Sequence changes in a minibinder designed against a MarR family regulator

The target is a MarR family transcriptional regulator from Eubacteriales, and the sequence shown may cover just one domain of it.

Target sequence: MLKAAEFFVGGQQLVRLNEKVIGEVSKDHGINATEMGILLFLSGNPSLDTAKDIVENRMMTKSSVSRAVDSLVRQGYIRTREDAFDRRITHLVLEEKADPVIELGMQAQEEAFFFLSRGISEKELENFCRIHTLIQENAREAMKSCGNKNERS

Starting binder sequence: MSLLEKLRRSSPRERRRKLNEYSSEEKLKSLRRRAEERGGADLSMEQRQEILEEVRAEHRERRREILEALAEE

Backbone model:
Amino acid sequence: MLKAAEFFVGGQQLVRLNEKVIGEVSKDHGINATEMGILLFLSGNPSLDTAKDIVENRMMTKSSVSRAVDSLVRQGYIRTREDAFDRRITHLVLEEKADPVIELGMQAQEEAFFFLSRGISEKELENFCRIHTLIQENAREAMKSCGNKNERS
Amino acid sequence: MSLLEKLRRSSPRERRRKLNEYSSEEKLKSLRRRAEERGGADLSMEQRQEILEEVRAEHRERRREILEALAEE
Repeated sequence: MLKAAEFFVGGQQLVRLNEKVIGEVSKDHGINATEMGILLFLSGNPSLDTAKDIVENRMMTKSSVSRAVDSLVRQGYIRTREDAFDRRITHLVLEEKADPVIELGMQAQEEAFFFLSRGISEKELENFCRIHTLIQENAREAMKSCGNKNERS
Repeated sequence: MSLLEKLRRSSPRERRRKLNEYSSEEKLKSLRRRAEERGGADLSMEQRQEILEEVRAEHRERRREILEALAEE
């Protein structure tokens, strides 16, 4: 029987694994796992392209995101663009330099997922993915009902 | 509409992103299909590594062919 606390600890273990696998791939490109995670996020979520979006969707602190974004801009992996209507909003735009690095990160995640699926039939995996999507949607709704939980840590 | 036709309708900048997404989806499908064909849940870590290497080589070649076809425009 799955206990609630064990469920959340298991989720953290998957986060740590992801950071390990993408961090190993990113070492030769002068970026860390956090910075790689931001590149992968921007690539997979083109409509979520602000520092606020990263804070809210990756559960990172504002200061951590700010430092990582500054590093990525300095290294030429991303650039900034001011919002056309609200100059306080800054959009993050992937540069072409990021494309091969993102590909390597995606490959590392694919390999990790293929390993994690060992011992799980195709049907069980399809069901798990559907359930996982529902749980993620419920988590996003729960975060909204918690109000302004996006304050700094 | 074929993948190549979809990529040709996209801007040059969008083509790489779409190709990456397509390649990732196709690799996962191929990995899972080959694993199921060869024993599914009973495969060893070594057997899974062999499948991974086969699929990566196949899709690297497929990606190269697609990029060459787009360049001939």

None of these binders has been made or assayed, so every structure and binding effect is a computed prediction.

The first mutant has tyrosine in place of Lys27, in the binder's second helix, and scores above the starting design. The lysine forms a salt bridge with target Glu110, whereas the tyrosine lies against Gln107, Glu110 and Glu111 and hydrogen bonds to Glu111. Binder Leu28, Leu31 and Arg32 also gain contacts, mainly with target Phe114. Broader packing appears to outweigh the lost charge pair, and this mutant becomes the baseline.

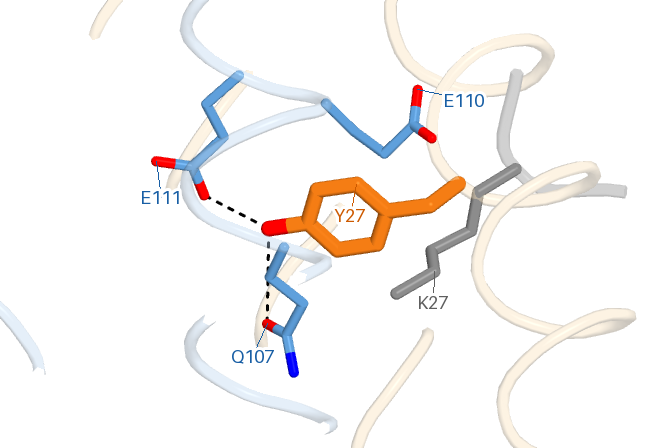
Tyrosine in place of Lys27 near target Gln107, Glu110 and Glu111, with the old side chain gray, the new one orange and target residues blue. Each close-up shows one of several predicted models, with close polar atoms joined by dashes; the description keeps to bonds found in a majority of the models.

Lysine in place of Arg16, together with tyrosine in place of Arg48, comes out behind the baseline in the prediction. In the second helix, Lys16 trades a salt bridge with target Glu96 for one with Asp99. In the third, Tyr48 removes a positive charge from beside target Arg118 and adds contact with Phe114. These seemingly reasonable contacts do not explain the loss.

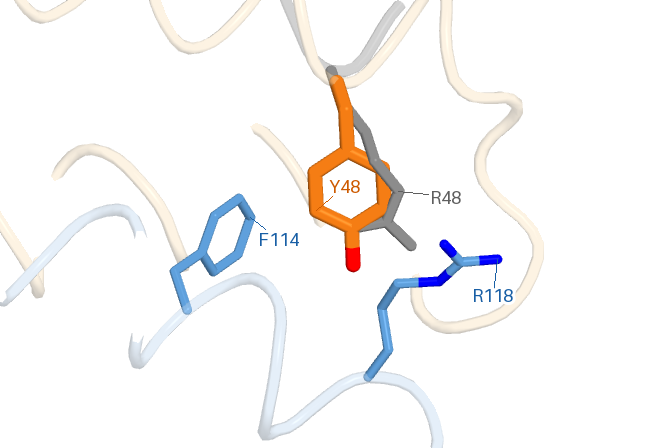
Tyrosine in place of Arg48, with target Phe114 and Arg118.

A mutant with lysine in place of Arg48 and threonine in place of Arg63 scores far below the baseline, and no reliable binding arrangement emerges. Lysine retains the positive charge that sits near target Arg118, while threonine cannot reproduce the third-helix salt bridge from Arg63 to target Glu103. Either replacement could be responsible.

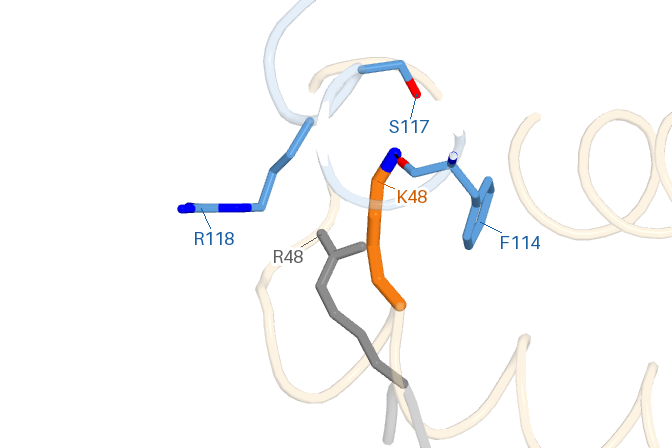
Lysine in place of Arg48, with target Phe114, Ser117 and Arg118.

Glutamine in place of Leu52 and tyrosine in place of Arg56, both in the third helix, give a large predicted loss. The binder's position on the target becomes uncertain. In the baseline, Leu52 rests against target Glu111 and Phe114, and Arg56 pairs with Glu111, so the mutant gives up a nonpolar side chain and a complementary charge at once.

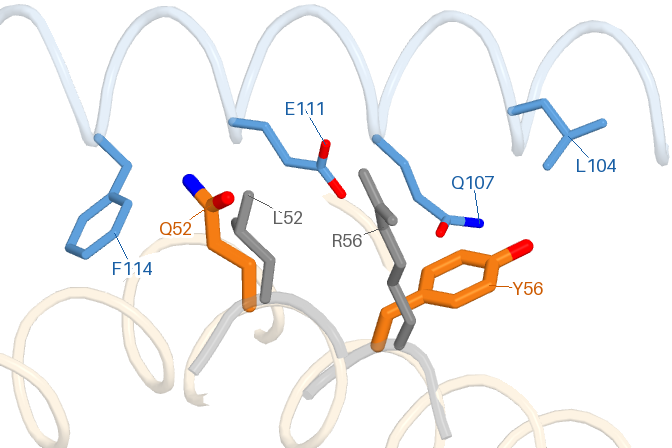
Glutamine in place of Leu52 and tyrosine in place of Arg56, laid onto the earlier design's pose near target Gln107, Glu111 and Phe114.

With glutamate in place of Tyr27 and tyrosine in place of Leu28, the design falls far behind in the prediction and cannot be placed with confidence. Glu27 would bring a negative charge toward target Glu110 and Glu111. Tyr28 may be too large for the spot that leucine fills against target Phe113 and Phe114.

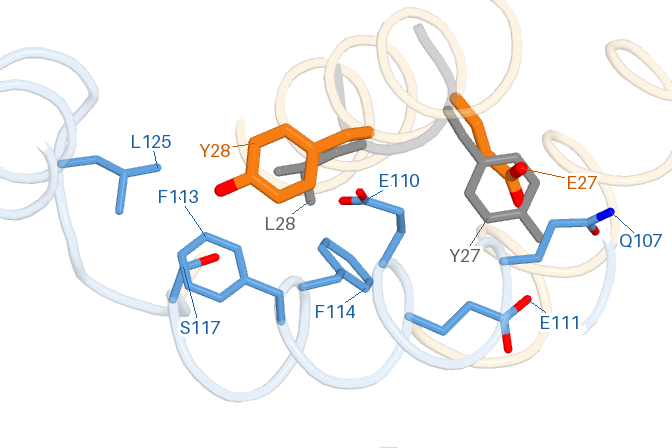
Glutamate in place of Tyr27 and tyrosine in place of Leu28, laid onto the earlier design's pose near target Glu110, Glu111, Phe113 and Phe114.

Methionine in place of Leu31, combined with alanine in place of Ile51, scores below the baseline. Met31 keeps the leucine's contacts with target Glu111 and Phe114 and also reaches Glu110, and binder His59 gains a hydrogen bond to target Gln107. Ala51, in the third helix, loses the isoleucine's marginal contact with Phe114. The added contacts bring no net benefit, perhaps because the side chains fit less snugly around that ring.

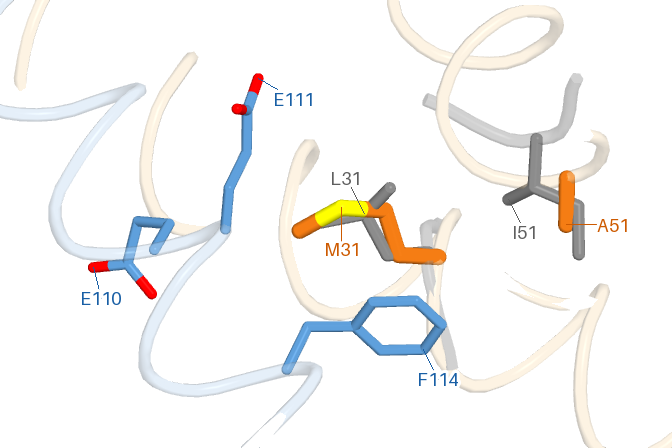
Methionine in place of Leu31 and alanine in place of Ile51, with target Glu110, Glu111 and Phe114.

Lysine in place of Arg16, this time with leucine in place of Arg48, yields a predicted gain. Lys16 again pairs with target Asp99. Leu48 lies against target Phe114 and takes away the like charge beside Arg118. Binder Arg56 gains contact with target Gln107, while Leu31 loses its contact with Glu111. The earlier Lys16 mutant differs only in having Tyr48, so the prediction prefers leucine to tyrosine here, possibly for its compact, nonpolar shape. Both replacements enter the baseline.

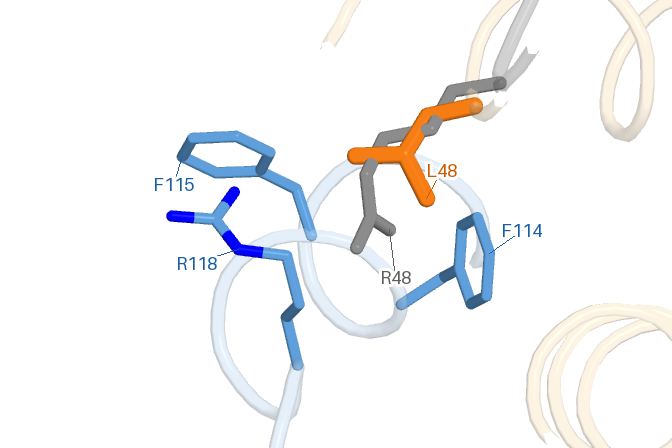
Leucine in place of Arg48, with target Phe114, Phe115 and Arg118.

Phenylalanine in place of Leu31 and histidine in place of Leu48 score far below this baseline, leaving no dependable model of the complex. Both leucines touch target Phe114, and rigid rings, one of them polar, may fit poorly around it.

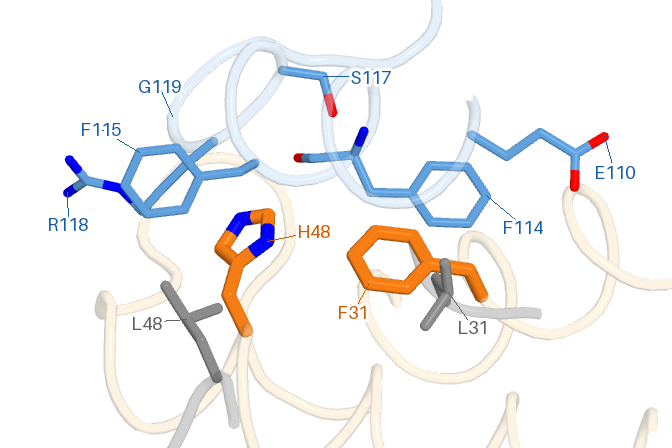
Phenylalanine in place of Leu31 and histidine in place of Leu48, with target Phe114, Phe115 and Arg118.

Leucine in place of Ala41, in the loop between the second and third helices, leaves the prediction about level. Alanine only grazes target Gly119, whereas leucine lies against both Arg118 and Gly119, and binder Leu31 regains contact with target Glu111. The extra contact makes no evident difference, and the baseline stands.

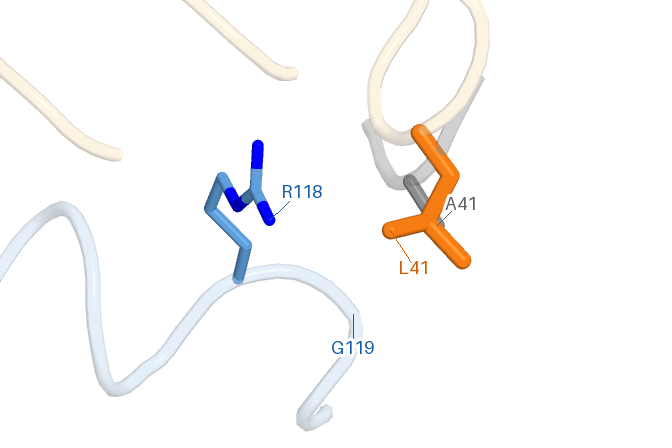
Leucine in place of Ala41, with target Arg118 and Gly119.

Glutamate in place of Lys6, alongside leucine in place of Ala41, also scores about even with the baseline. Position 6, in the first helix, has no lasting contact with the target with either charge. Leu41 again meets target Arg118 and Gly119. Neither replacement is kept.

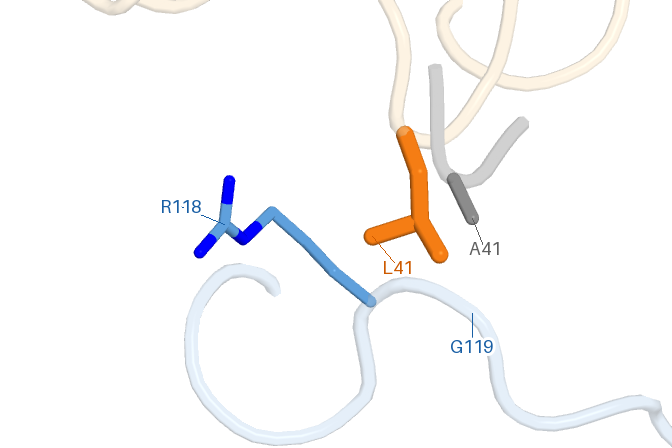
Leucine in place of Ala41 in the double mutant, with target Arg118 and Gly119.

Lysine in place of Glu25 and glutamate in place of Met45 come out ahead in the prediction. Position 25, in the second helix, makes no steady contact before or after, and Glu45, in the third, gives up the methionine's contact with target Phe115. Binder Leu31 regains target Glu111 while Arg56 loses Gln107. The contacts offer no clear explanation, although altered charge on the binder's surface could contribute. The pair is carried forward.

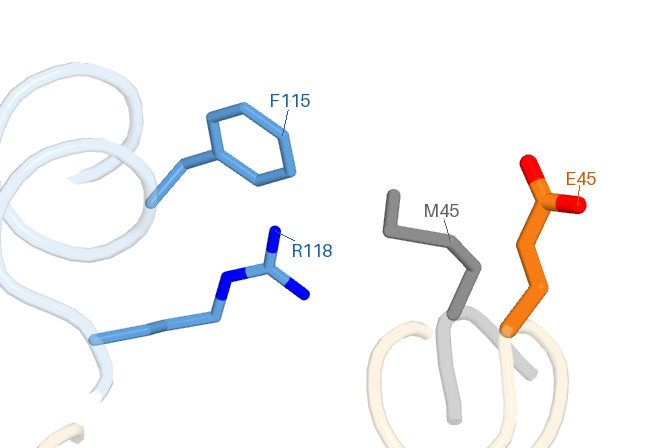
Glutamate in place of Met45, with target Phe115 and Arg118.

A large predicted loss follows from isoleucine in place of Leu31 with glycine in place of Arg56. Ile31 still touches target Phe114 but no longer Glu111. Gly56 loses the salt bridge to Glu111 and may also loosen the third helix. Elsewhere, binder Ser24 loses a hydrogen bond to target Glu110, and Arg32 loses contact with Leu125.

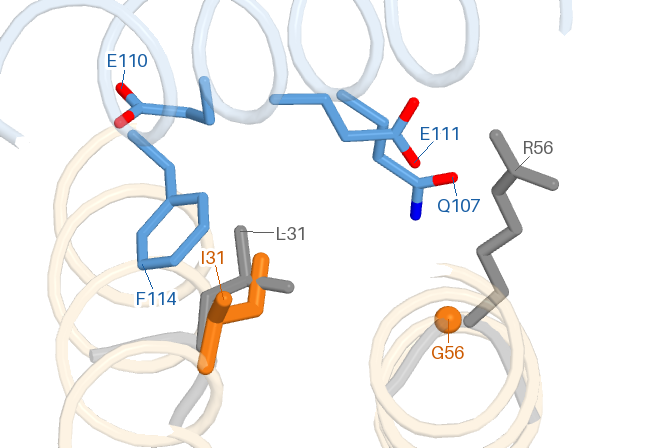
Isoleucine in place of Leu31 and glycine in place of Arg56, with target Glu111 and Phe114.

The mutant with lysine in place of Arg32 and phenylalanine in place of Leu52 scores below the baseline. From the second helix, Arg32 touches target Phe114 and Leu125, forms a salt bridge with Glu122, and hydrogen bonds to the Ser117 side chain and the backbone of Ser117 and Ile120. Lysine, lacking arginine's branched array of donors, keeps only the Phe114 contact and the salt bridge. Phe52 reaches Phe114, but binder Leu48 loses contact with it. The missing hydrogen bonds are a plausible cause, though they are not isolated.

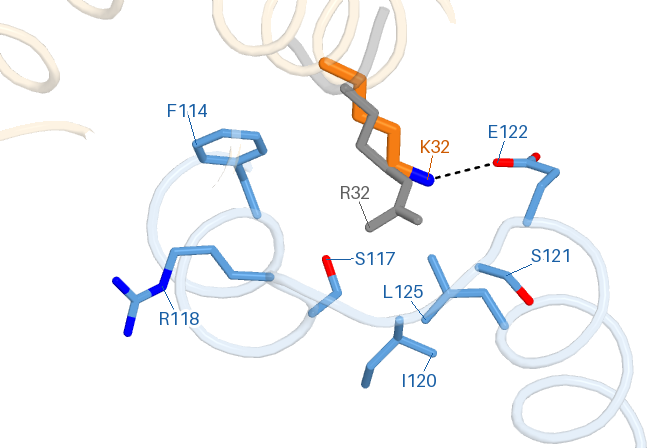
Lysine in place of Arg32, with target Phe114, Ser117, Ile120, Glu122 and Leu125.

Valine in place of Tyr27, with isoleucine in place of Leu52, comes out far behind in the prediction. The short valine only brushes target Glu110, losing the tyrosine's broad packing and its hydrogen bond to Glu111. Ile52 keeps contact with Glu111 and adds Phe114, so position 27 is the likelier source of the loss.

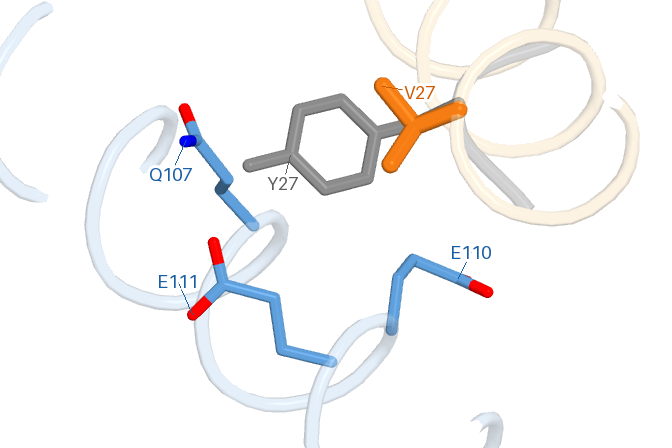
Valine in place of Tyr27, with target Gln107, Glu110 and Glu111.

Tyrosines in place of both Leu31 and Leu48 score far below the baseline. Tyr31 adds a hydrogen bond to target Glu111, Tyr48 extends from Phe114 to Phe115 and Arg118, and binder Tyr27 gains a hydrogen bond to Gln107. However, Arg32 loses its salt bridge with target Glu122. The larger rings may disturb the neighboring fit even as they add contacts.

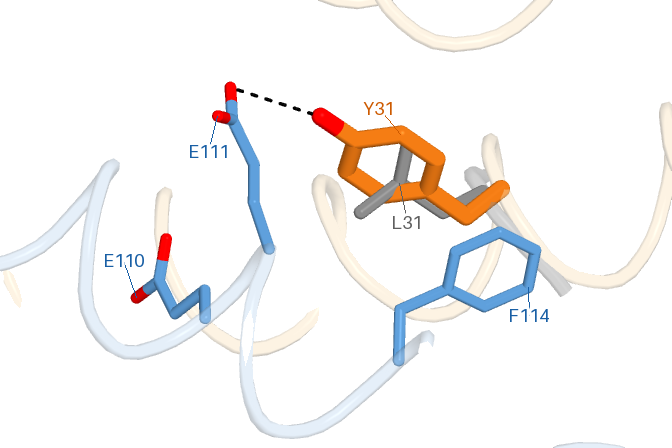
Tyrosine in place of Leu31, with target Glu110, Glu111 and Phe114.

Glycine in place of Glu14 and phenylalanine in place of Tyr27 produce a predicted loss. Phe27 preserves the packing against target Gln107, Glu110 and Glu111 but has no hydroxyl to bond with Glu111. Gly14 drops a faint contact with target Pro46 and may weaken the second helix. The result suggests a role for the hydroxyl without separating it from the effect of the glycine.

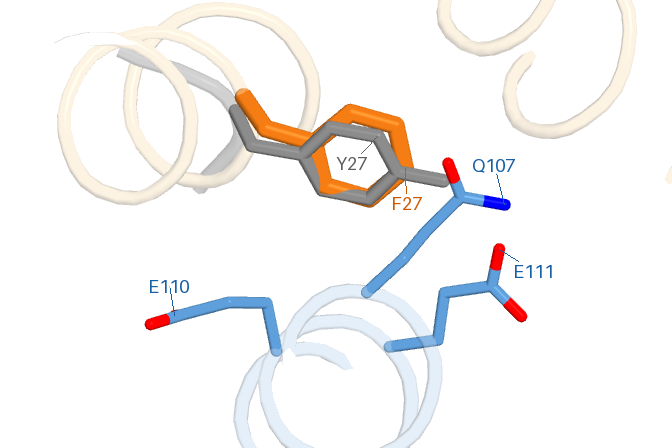
Phenylalanine in place of Tyr27, with target Gln107, Glu110 and Glu111.

Isoleucine in place of Ser23, paired with leucine in place of Ala41, scores above the baseline. Position 23, in the second helix, stays without a steady target contact. Leu41 lies against target Arg118 and Gly119, and the backbone of binder Gly40 now hydrogen bonds to Arg118, while Ser24 loses its hydrogen bond to Glu110. Since Leu41 made little difference on the previous baseline, the gain may depend on Ile23 or on the intervening replacements. This mutant becomes the baseline.

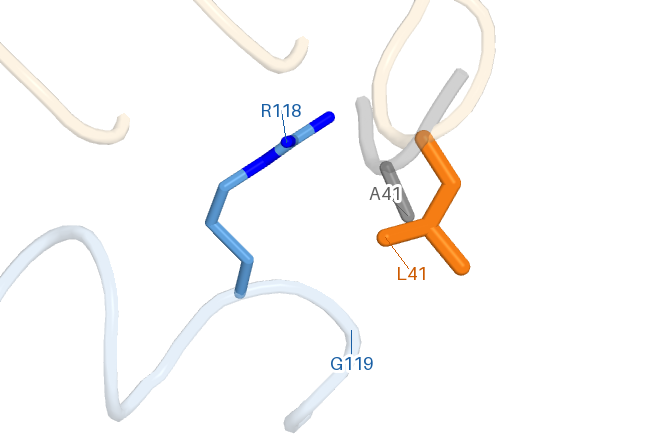
Leucine in place of Ala41 in the Ile23 mutant, with target Arg118 and Gly119.

With phenylalanine in place of Leu31 and methionine in place of Leu41, the predicted loss is large. Phe31 touches target Glu111 and Phe114 as leucine does, but Met41 retains only Gly119. Binder Gly40 loses its hydrogen bond to target Arg118, and Arg32 loses both Glu122 and Leu125. As with Tyr31, a ring at this position coincides with disruption next door at Arg32.

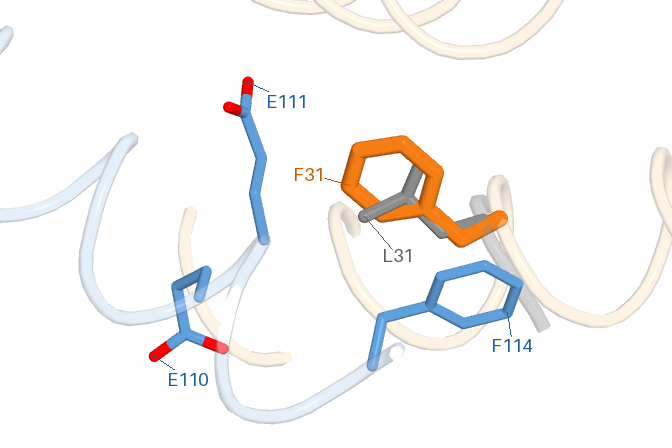
Phenylalanine in place of Leu31, with target Glu110, Glu111 and Phe114.

Glutamate in place of Arg32 and phenylalanine in place of Leu48 come out far behind in the prediction. Glu32 touches only target Phe114, losing the arginine's hydrogen bonds and salt bridge, and its charge is expected to repel Glu122. Phe48 meets target Phe114 and Phe115 but not Arg118, which the baseline leucine now reaches. Binder Gly40 and Leu41 also lose Arg118, and a restored hydrogen bond from Ser24 to target Glu110 does not compensate.

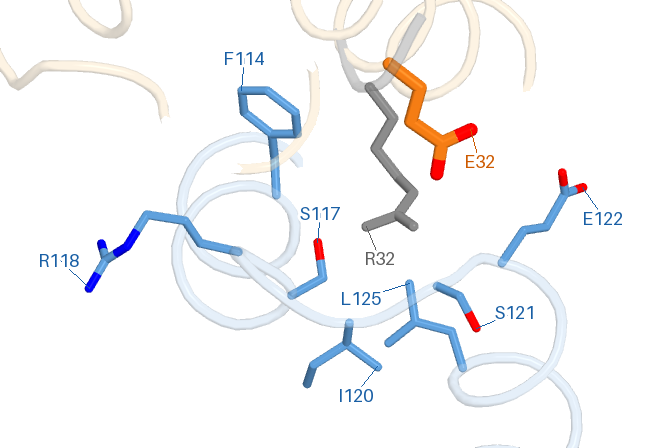
Glutamate in place of Arg32, with target Phe114, Ser117, Ile120, Glu122 and Leu125.

The best design overall is the last baseline, which carries Lys16, Ile23, Lys25, Tyr27, Leu41, Glu45 and Leu48. It scores far above the starting design, and its interface is predicted with confidence.

Final binder sequence: MSLLEKLRRSSPRERKRKLNEYISKEYLKSLRRRAEERGGLDLSEEQLQEILEEVRAEHRERRREILEALAEE

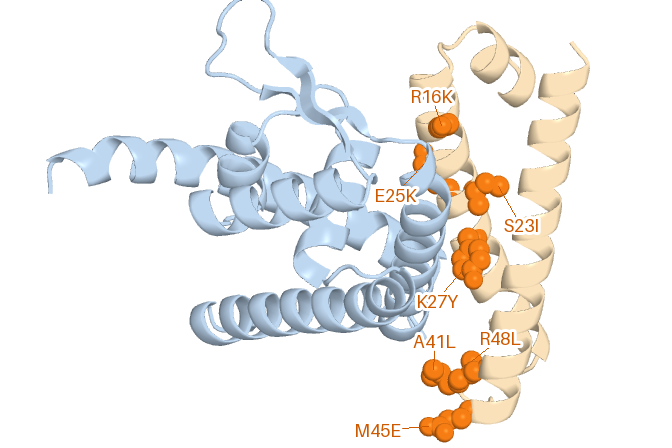
The final complex, with the target pale blue, the binder pale orange and side chains that differ from the start shown as orange spheres.

The predictions favor a binder that surrounds target Phe114 and its neighbors Phe113 and Phe115 with compact nonpolar side chains, here leucines at 28, 31, 48 and 52, together with Ala35. On one side of this patch, they favor tyrosine at 27, lying across target Gln107, Glu110 and Glu111 and hydrogen bonding to Glu111. On the other, they favor arginine at 32, which engages target Ser117, Ile120 and Glu122. Binder Lys16, Arg56 and Arg63 supply positive partners for target Asp99, Glu111 and Glu103, and the loop at Gly40 and Leu41 meets Arg118, although Leu41 alone brings no predicted gain.

The predictions disfavor mutants with rings at 28, 31, 48 or 52, negative charge at 27 or 32, a small side chain at 27, or glycine in the contacting helices. A positive charge at 48, beside target Arg118, also appears best avoided. These cautions rest largely on paired replacements, so the contribution of each position remains an inference. Across the series, added contacts do not reliably improve predicted binding, and the favored designs preserve both the leucine packing and the polar network around Arg32.